Designing an antibody against ribosomal protein bS16

A loop phenylalanine, flanked in sequence by arginines, is the most distinctive residue of this site on small ribosomal subunit protein bS16. The site continues across several strands to a stretch rich in acidic residues.

Target: MLKIRLARHGRKGRPFYRVVVQDSRNARDGRFVERVGHYDPLTDPATFEVDAERIKHWLSHGAQPTETVHRFLAKEGLIEPFQPKPRSKRAEAKKAAAAAAAAAASDE

Starting antibody Fv: VH: EVQLVQSGAEVKKPGASVKVSCKASGYTFTSDLMHWVRQAPGQGLEWIGYISRRYNKATYARKFQGRVTMTADTSTSTVYMELSSLRSEDTAVYYCARGNWFSFGSTAYWGQGTLVTVSS VL: DVQVTQSPSSLSASVGDRVTITCRSSQSFYYSDSDYFFSWYLHKPGKAPQLLIYEASSRESGVPDRFSGSGSGTDFTLTISSLQPEDFATYYCQQVDRGRQTFGQGTKVEIK

The two are predicted to dock like this:
């Protein structure tokens, strides 16, 4: 399954990311199909830059953005906002826990 | 295809202000920062700051803090750079410049430049 | 603040010469990934600057193969393998830190 994800770079306190298309079976860093953008969280405001045509291409071929990338792409108008119908209260709790973990991981 | 078109040359007296415009065409989403860079006669390139067009929020080089204001008008795809309290050493060609999707802050697209002359 | 020192300030060369320009950053805060934020530009009087190299070694579209960039950490090099008549210009390196650009002072390449 192809994913569109952020590949982390930089040092502690100076992160930056490439936006990549990657086969989930090869989840190790450094193996990807195509680099399609970048994200720099330390500019003010943070910058998110992608090749819109390549994103549309990969989406049309079934590539799945991670939740974080999905939010950025929706903000750029390249995909509908992530609004899945609720499946269960367990799924809601899992989403909330993942968001809390991501926020805690970004604190340095 | 990406084009940045700047306003025309200006002549100003010391103490005045100048406002330079930069209109973008050809690519309108995902890329957001517009940089301003100047070159005084006989000098190198000097970064002034950048503006986020989507958020109308600017970051300025320390040297220009307090004298420069950048604004964006998304309805016309135009950004503005205003420099106040002009001095003779502000005589320069002023460029707007924008990056592409695959580089971290390098600028591949440049306006034609606007000559600002500050003289008594 | 990041300082970038470019050398030489000028050089004289003939068509066909190999030219090397160097830049050194005052900071190595991106030690393993500093190349992602380092670029080279060409500038001729009356024209806008032209991006030649981004990410230390990647050529911009349309830039001839004779231009190459290398380096990491704090030391970066632009090489022109065989100078052509259109290459007489001023060259600038650039480092970016959190969106903030710092240019080297420039290297003027003149015809000998």
């Amino acid at each position: 399954m192809l994913k569109i994800r952020l590949a982390r770079h930089g040092r502690k306190g100076r992160p930056f990311y490439r936006v990549v298309v990657q086969d989930s079976r090869n989840a190790r860093d450094g193996r990807f199909v195509e680099r399609v953008g970048h994200y720099d969280p330390l500019t003010d405001p943070a910058t998110f830059e992608v090749d819109a045509e390549r994103i549309k291409h990969w989406l049309s071929h079934g590539a799945q953005p991670t939740e974080t990338v999905h939010r950025f792409l929706a903000k750029e108008g390249l995909i509908e906002p992530f609004q899945p119908k609720p499946r269960s209260k367990r799924a809601e709790a899992k989403k909330a826990a993942a968001a809390a973990a991501a926020a805690a991981a970004s604190d340095e | 295809e990406v084009q940045l078109v700047q306003s025309g040359a200006e002549v100003k007296k010391p103490g005045a202000s100048v406002k330079v415009s930069c209109k973008a065409s050809g690519y309108t989403f995902t890329s957001d920062l517009m940089h301003w860079v100047r070159q005084a006669p006989g000098q190198g390139l000097e970064w002034i700051g950048y503006i986020s067009r989507r958020y109308n929020k600017a970051t300025y080089a320390r040297k220009f803090q307090g004298r420069v204001t950048m604004t964006a008008d998304t309805s016309t795809s135009t950004v503005y750079m205003e420099l106040s309290s002009l001095r003779s050493e502000d005589t320069a060609v002023y460029y707007c410049a924008r990056g592409n999707w695959f580089s971290f802050g390098s600028t591949a697209y440049w306006g034609q430049g606007t000559l600002v002359t500050v003289s008594s | 603040d990041v300082q970038v020192t470019q050398s030489p300030s000028s050089l004289s060369a003939s068509v066909g010469d190999r030219v090397t320009i160097t830049c050194r950053s005052s900071q190595s805060f991106y030690y393993s990934d500093s190349d992602y934020f380092f670029s080279w530009y060409l500038h001729k009087p009356g024209k806008a600057p032209q991006l030649l190299i981004y990410e230390a070694s990647s050529r911009e579209s349309g830039v001839p193969d004779r231009f190459s960039g290398s380096g990491s950490g704090t030391d970066f090099t632009l090489t022109i393998s065989s100078l052509q008549p259109e290459d007489f210009a001023t060259y600038y390196c650039q480092q970016v830190d959190r969106g903030r650009q710092t240019f080297g002072q420039g290297t003027k390449v003149e015809i000998k």

All structures and effects on binding here are computed predictions, not measurements. Residues are numbered sequentially along each chain, without an antibody numbering scheme.

In round 1, light-chain Phe37→Val and Arg98→Leu are expected to weaken binding greatly. Phe37 originally rests on target Phe16, and Arg98 on target Arg14 and Leu42. Shorter side chains may miss these partners, but the mutant cannot be placed reliably. The starting design remains the running best.

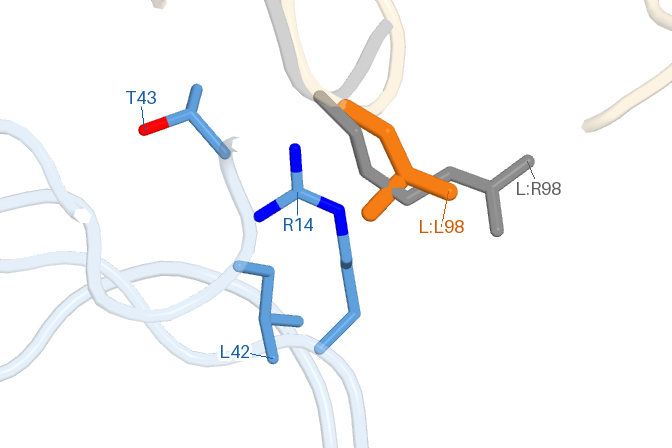
Light-chain Arg98→Leu near target Arg14 and Leu42, with the old side chain gray, the new orange and the target blue. The close-ups each come from a single predicted structure, whose polar contacts are dashed; some don't hold up in repeat predictions, and the text doesn't count them.

Round 2 tries heavy-chain Arg54→Asn and Phe104→Trp on the target: predicted impairment. Arg54 forms a salt bridge with target Glu76, while Phe104 lies against target Phe16, Tyr17, Arg18 and His38. Lost charge or added bulk could be responsible, and no dependable structure settles it.

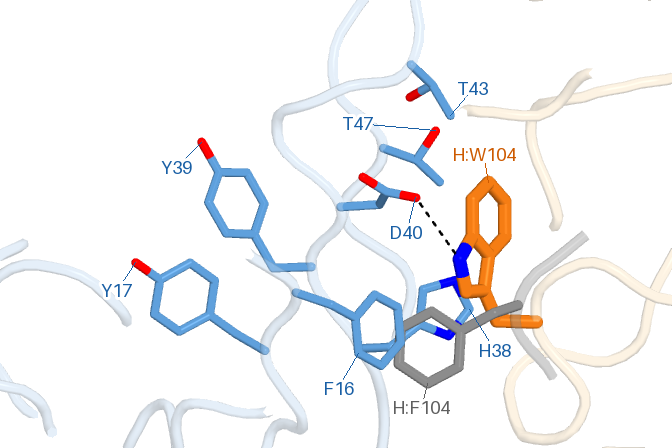
Heavy-chain Phe104→Trp near target Phe16, Tyr17 and His38.

Round 3 examines heavy-chain Ser103→Ile. Predicted binding is diminished. This CDR-H3 serine hydrogen-bonds to target His38 through its backbone. A branched side chain might distort the loop, although the new arrangement is uncertain.

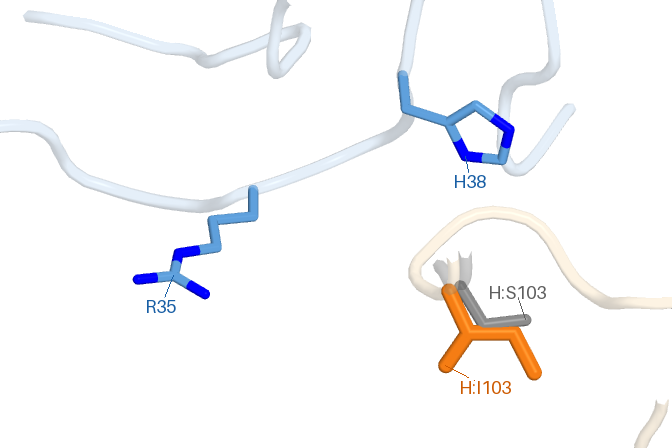
Heavy-chain Ser103→Ile near target Arg35 and His38.

In round 4, heavy-chain Ser31→Asn, Asp32→Arg, Tyr50→Lys and Tyr55→Asp are expected to weaken binding greatly. The backbones of Ser31 and Asp32 bond to target Glu49, and the tyrosines contact target Asp44, Pro45 and Lys75. Losing both rings may be costly, but without a trustworthy complex the four effects stay entangled.

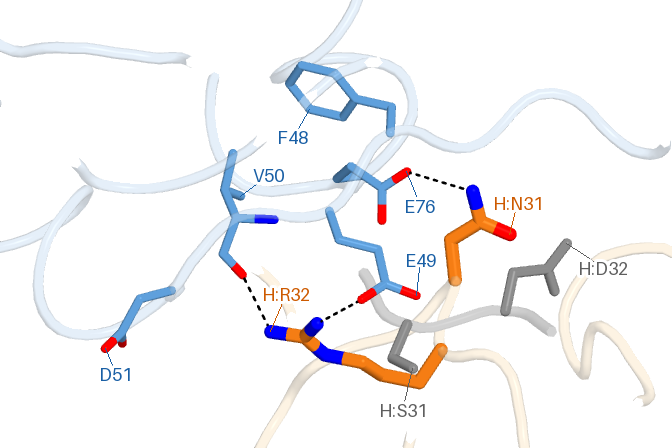
Heavy-chain Ser31→Asn and Asp32→Arg near target Glu49, Val50 and Asp51.

Round 5 tries light-chain Arg98→Tyr on the target: a large predicted impairment. No reliable placement emerges. The flexible CDR-L3 arginine lies along target Arg14 and Leu42, a fit that a rigid, uncharged ring may be unable to copy.

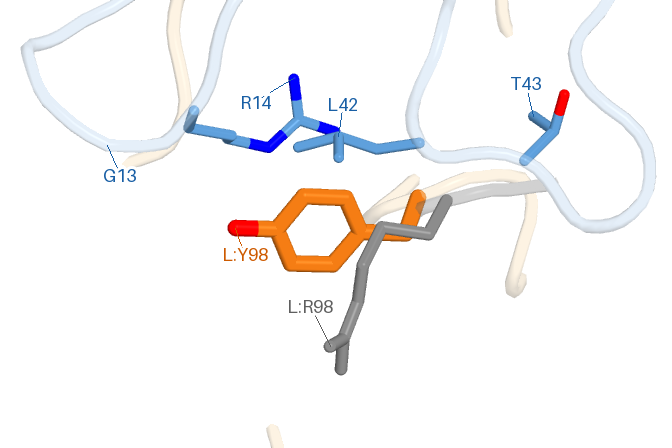
Light-chain Arg98→Tyr near target Arg14 and Leu42.

Round 6 examines light-chain Glu55→Asp. Predicted binding is sharply diminished. This CDR-L2 glutamate forms a salt bridge with target Arg35. Aspartate keeps the charge with one methylene less, but its contacts are uncertain and the size of the loss is unexplained.

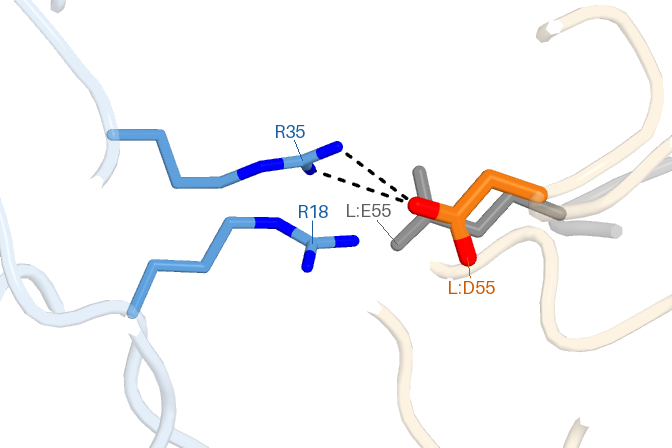
Light-chain Glu55→Asp near target Arg18 and Arg35.

In round 7, heavy-chain Ser52→Tyr, Arg54→Lys and Phe102→Leu, with light-chain Ser32→Thr, are expected to weaken binding greatly. The original residues meet target Pro45, Glu76, Arg35 and, faintly, Arg11, respectively. Tyrosine may crowd the proline, though the mutant's position is too doubtful to tell.

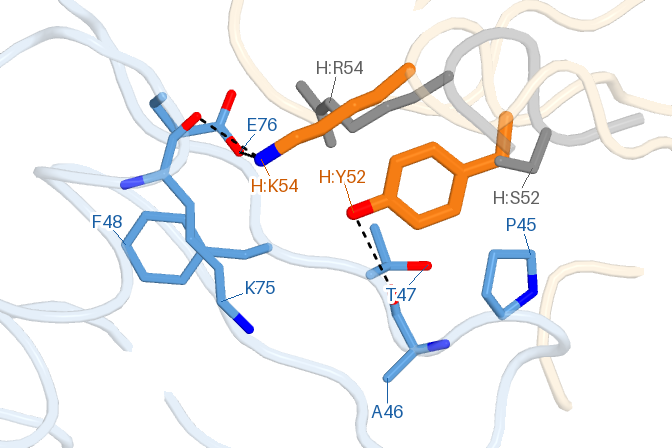
Heavy-chain Ser52→Tyr and Arg54→Lys near target Pro45 and Glu76.

Round 8 tries heavy-chain Thr30→Ser and Tyr50→Ala on the target: predicted impairment. Thr30 touches target Val50, and Tyr50 both rests on and hydrogen-bonds to target Asp44. Trimming them plausibly sacrifices contact, but no firm structure confirms this. The running best is still the starting design.

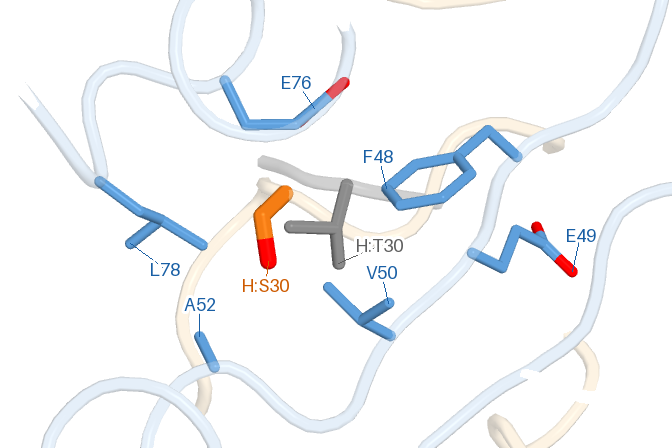
Heavy-chain Thr30→Ser near target Glu49 and Val50.

Round 9 examines heavy-chain Phe104→Pro. Predicted binding is enhanced. Proline keeps contact with target Phe16 and His38 while releasing Tyr17 and Arg18, and that arginine gains a salt bridge to light-chain Asp35. The smaller ring may make room for this pairing, outweighing backbone hydrogen bonds lost at heavy-chain Ser31 and Ser103. This becomes the running best.

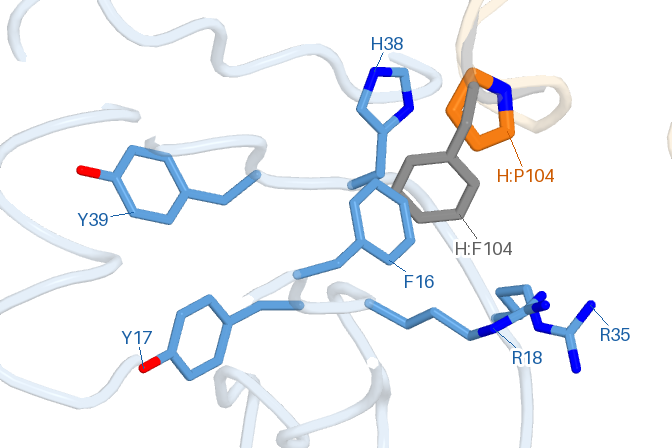
Heavy-chain Phe104→Pro near target Phe16, Arg18 and His38.

In round 10, heavy-chain Trp101→Asp and light-chain Asp97→Leu are expected to weaken binding greatly. Trp101 covers target Arg35 through Gly37, plus Val50 and Asp51, while Asp97 pairs with target Arg14. The new geometry is unclear, but repulsion from target Asp51 and the missing salt bridge are both plausible causes.

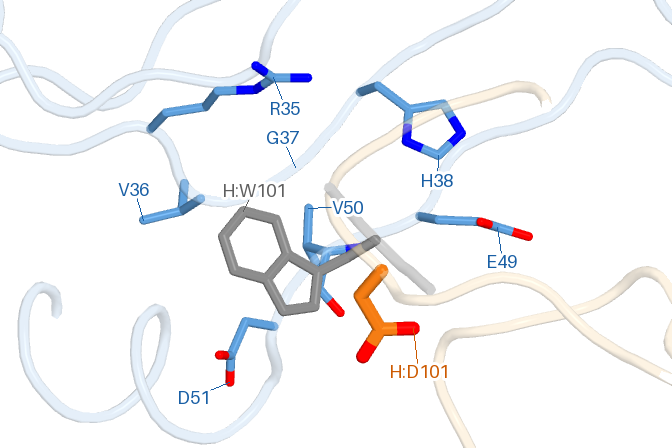
Heavy-chain Trp101→Asp near target His38, Val50 and Asp51.

Round 11 tries heavy-chain Phe29→Arg and Thr30→Leu with light-chain Tyr31→Trp and Phe37→His: a predicted wash. Arg29 gains a salt bridge to target Asp51, but Leu30 gives up hydrogen bonds to target Val50. His37 stays on target Phe16, whereas Trp31 leaves it. Gains and losses may cancel, and none of the mutations is kept.

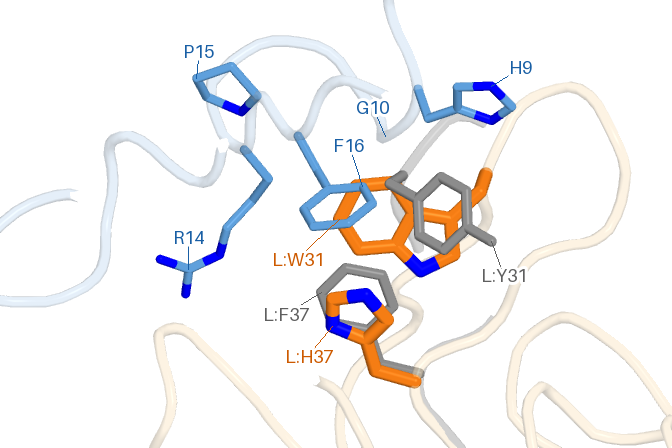
Light-chain Tyr31→Trp and Phe37→His near target Gly10 and Phe16, with the old binder overlaid on the new pose.

Round 12 examines heavy-chain Ser52→Lys. Predicted binding is diminished. Lysine still touches target Pro45 and adds hydrogen bonds to target Ala46 and Thr47, but heavy-chain Tyr50 loses its packing, and Thr59 its hydrogen bond, with target Asp44. The longer side chain may gain its bonds by displacing its CDR-H2 neighbors.

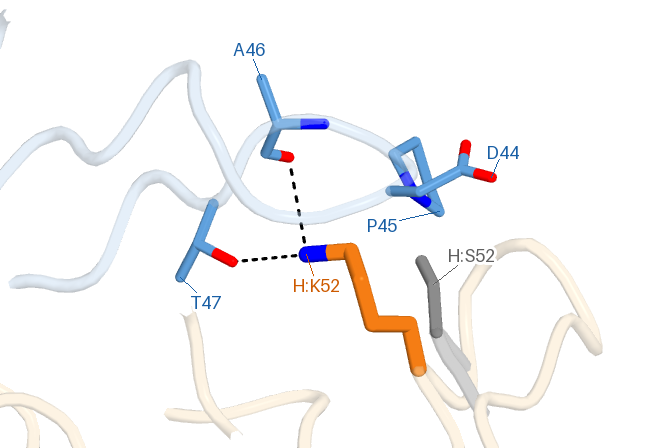
Heavy-chain Ser52→Lys near target Asp44 through Thr47.

In round 13, light-chain Ser32→Gly is expected to leave binding as is. Serine only grazes target His9 and Gly10, and glycine still brushes the latter, so the side chain probably contributes little. Serine stays.

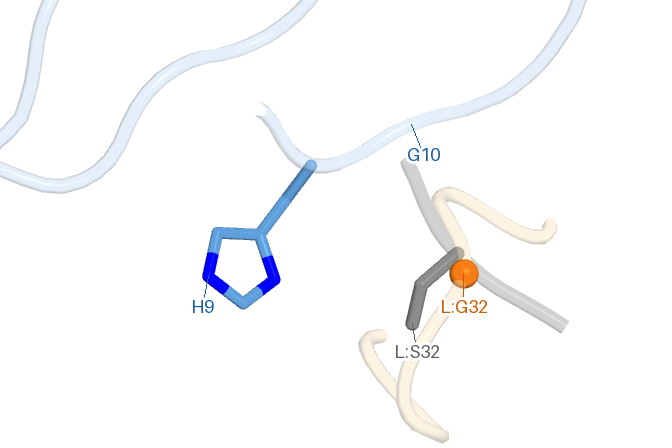
Light-chain Ser32→Gly near target His9 and Gly10.

Round 14 tries heavy-chain Ser52→Gln and light-chain Phe37→Leu on the target: predicted impairment. Glutamine bonds to the backbone of target Asp44 and Pro45, but leucine loses the ring's contact with target Phe16, and heavy-chain contacts with target Lys75 thin out. Either mutation could account for the decline.

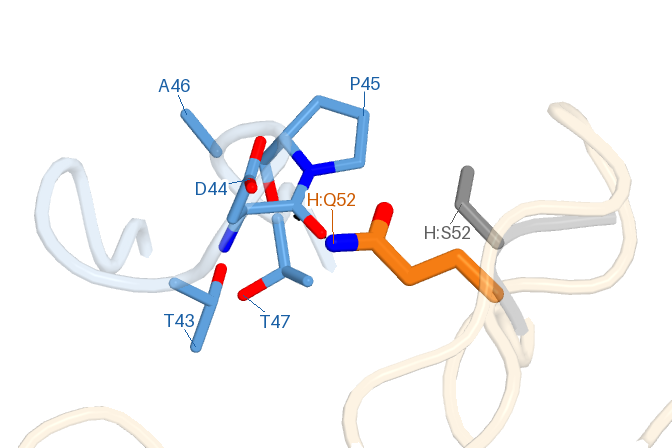
Heavy-chain Ser52→Gln near target Asp44 and Pro45.

Round 15 examines heavy-chain Leu33→Asn and Trp101→Pro with light-chain Tyr31→Ala and Arg98→Lys. Predicted binding is enhanced. Asn33 replaces packing with a hydrogen bond to target Thr47. Pro101 retains the backbone bond to target His38 and contact with target Val50 and Asp51, suggesting that tryptophan's bulk is dispensable. Ala31 lets go of target Phe16. Lys98 keeps target Leu42 and lies against target Arg14, perhaps easing the repulsion between two arginines. No single mutation can be credited, and all four enter the running best.

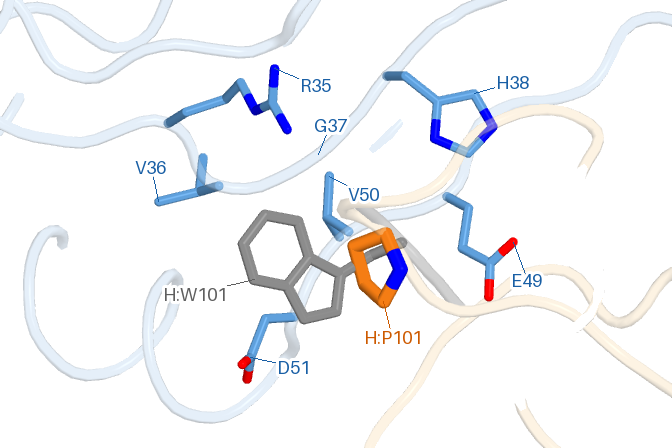
Heavy-chain Trp101→Pro near target His38, Val50 and Asp51.

In round 16, light-chain Glu55→Gln is expected to leave binding about the same. Glutamate now bridges target Arg18 and Arg35, whereas neutral glutamine merely skims target Phe16 and Arg18. Given the earlier aspartate result, length may matter more than charge, although the surrounding design has changed. Glutamate stays.

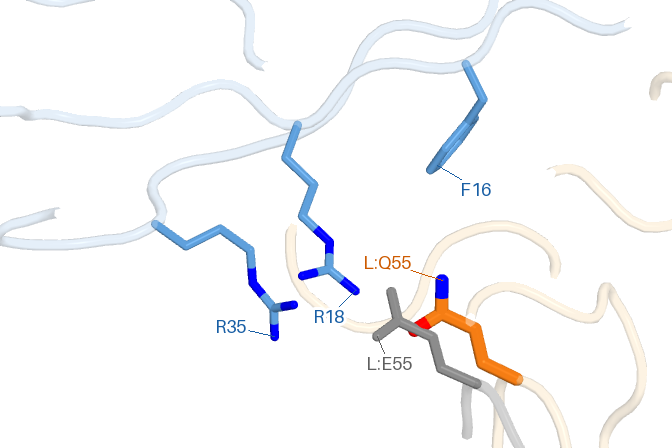
Light-chain Glu55→Gln near target Phe16, Arg18 and Arg35.

Round 17 tries heavy-chain Asp32→Leu and Asn100→Ser on the target: predicted improvement. Asp32 has no stable partner, whereas leucine settles against target Glu49. Ser100, like the asparagine, hardly reaches the target. CDR-H1 also rearranges, with heavy-chain Ser31 taking over from Thr30 in pairing with the backbone of target Val50. Removing a negative charge beside an acidic strand may help, but neither mutation is tested alone. Both are carried forward.

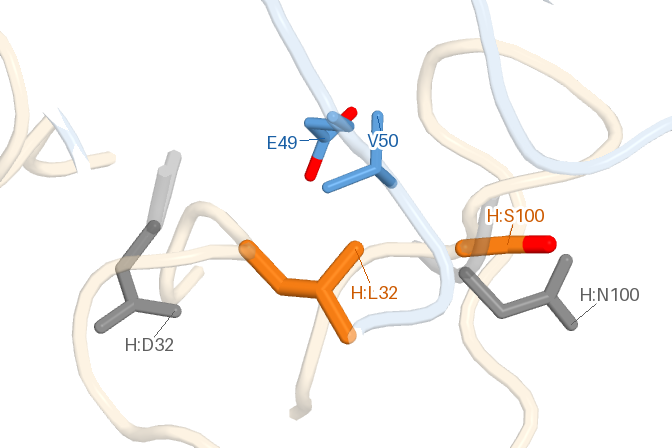
Heavy-chain Asp32→Leu and Asn100→Ser near target Glu49 and Val50.

Round 18 examines heavy-chain Arg54→Glu, Pro101→Ala and Pro104→Ala with light-chain Tyr30→Phe. Predicted binding is essentially unaffected. The alanines reproduce the prolines' contacts, and Phe30 holds target Arg11 as tyrosine does. Glu54 trades a salt bridge with target Glu76 for a like-charge encounter, and the contacts do not explain why this is tolerated. The running best is unchanged.

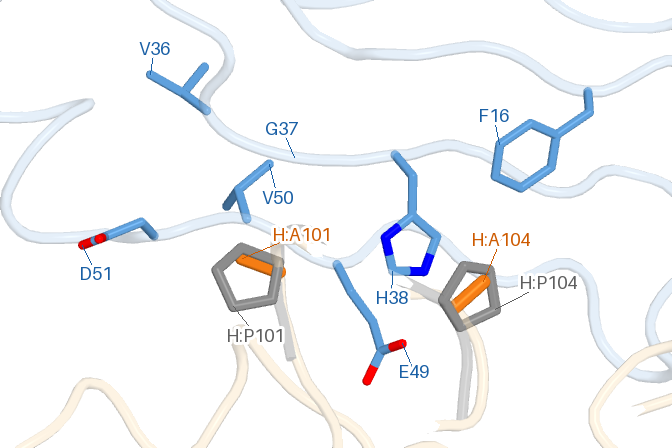
Heavy-chain Pro101→Ala and Pro104→Ala near target Phe16, His38 and Val50.

The overall best is the round 17 design, which combines the mutations of rounds 9, 15 and 17 and is predicted to bind far better than the start, with a confidently modelled interface.

Its sequence: VH: EVQLVQSGAEVKKPGASVKVSCKASGYTFTSLNMHWVRQAPGQGLEWIGYISRRYNKATYARKFQGRVTMTADTSTSTVYMELSSLRSEDTAVYYCARGSPFSPGSTAYWGQGTLVTVSS VL: DVQVTQSPSSLSASVGDRVTITCRSSQSFYASDSDYFFSWYLHKPGKAPQLLIYEASSRESGVPDRFSGSGSGTDFTLTISSLQPEDFATYYCQQVDKGRQTFGQGTKVEIK

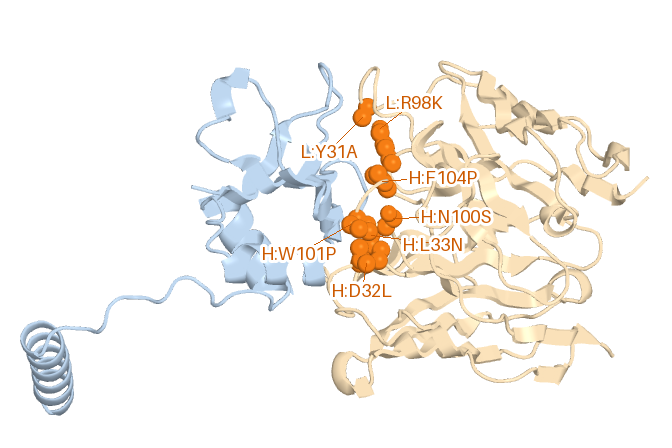
The whole final complex, with the target pale blue, the binder pale orange and side chains that differ from the start as orange spheres.

The predictions favor a CDR-H3 that grips through its backbone, with heavy-chain position 101 bonding to target His38 and Phe102 to target Arg18 and Arg35. Compact side chains, proline or apparently alanine, suit heavy-chain positions 101 and 104. Along target Glu49 and Val50, the favored partners are uncharged: heavy-chain Ser31, Leu32 and Asn33. Heavy-chain Arg54 and Tyr55 cover target Pro45, Lys75 and Glu76, though the arginine's charge seems negotiable.

Around target Phe16, the predictions favor light-chain Phe37 as an aromatic partner, with light-chain Asp35 and Glu55 meeting the nearby arginines and a flexible, basic light-chain Lys98 reaching target Leu42. They argue against enlarging heavy-chain Ser52, putting isoleucine at heavy-chain 103, shortening light-chain Glu55 or placing tyrosine at light-chain 98, and, less certainly, against an acid at heavy-chain 101.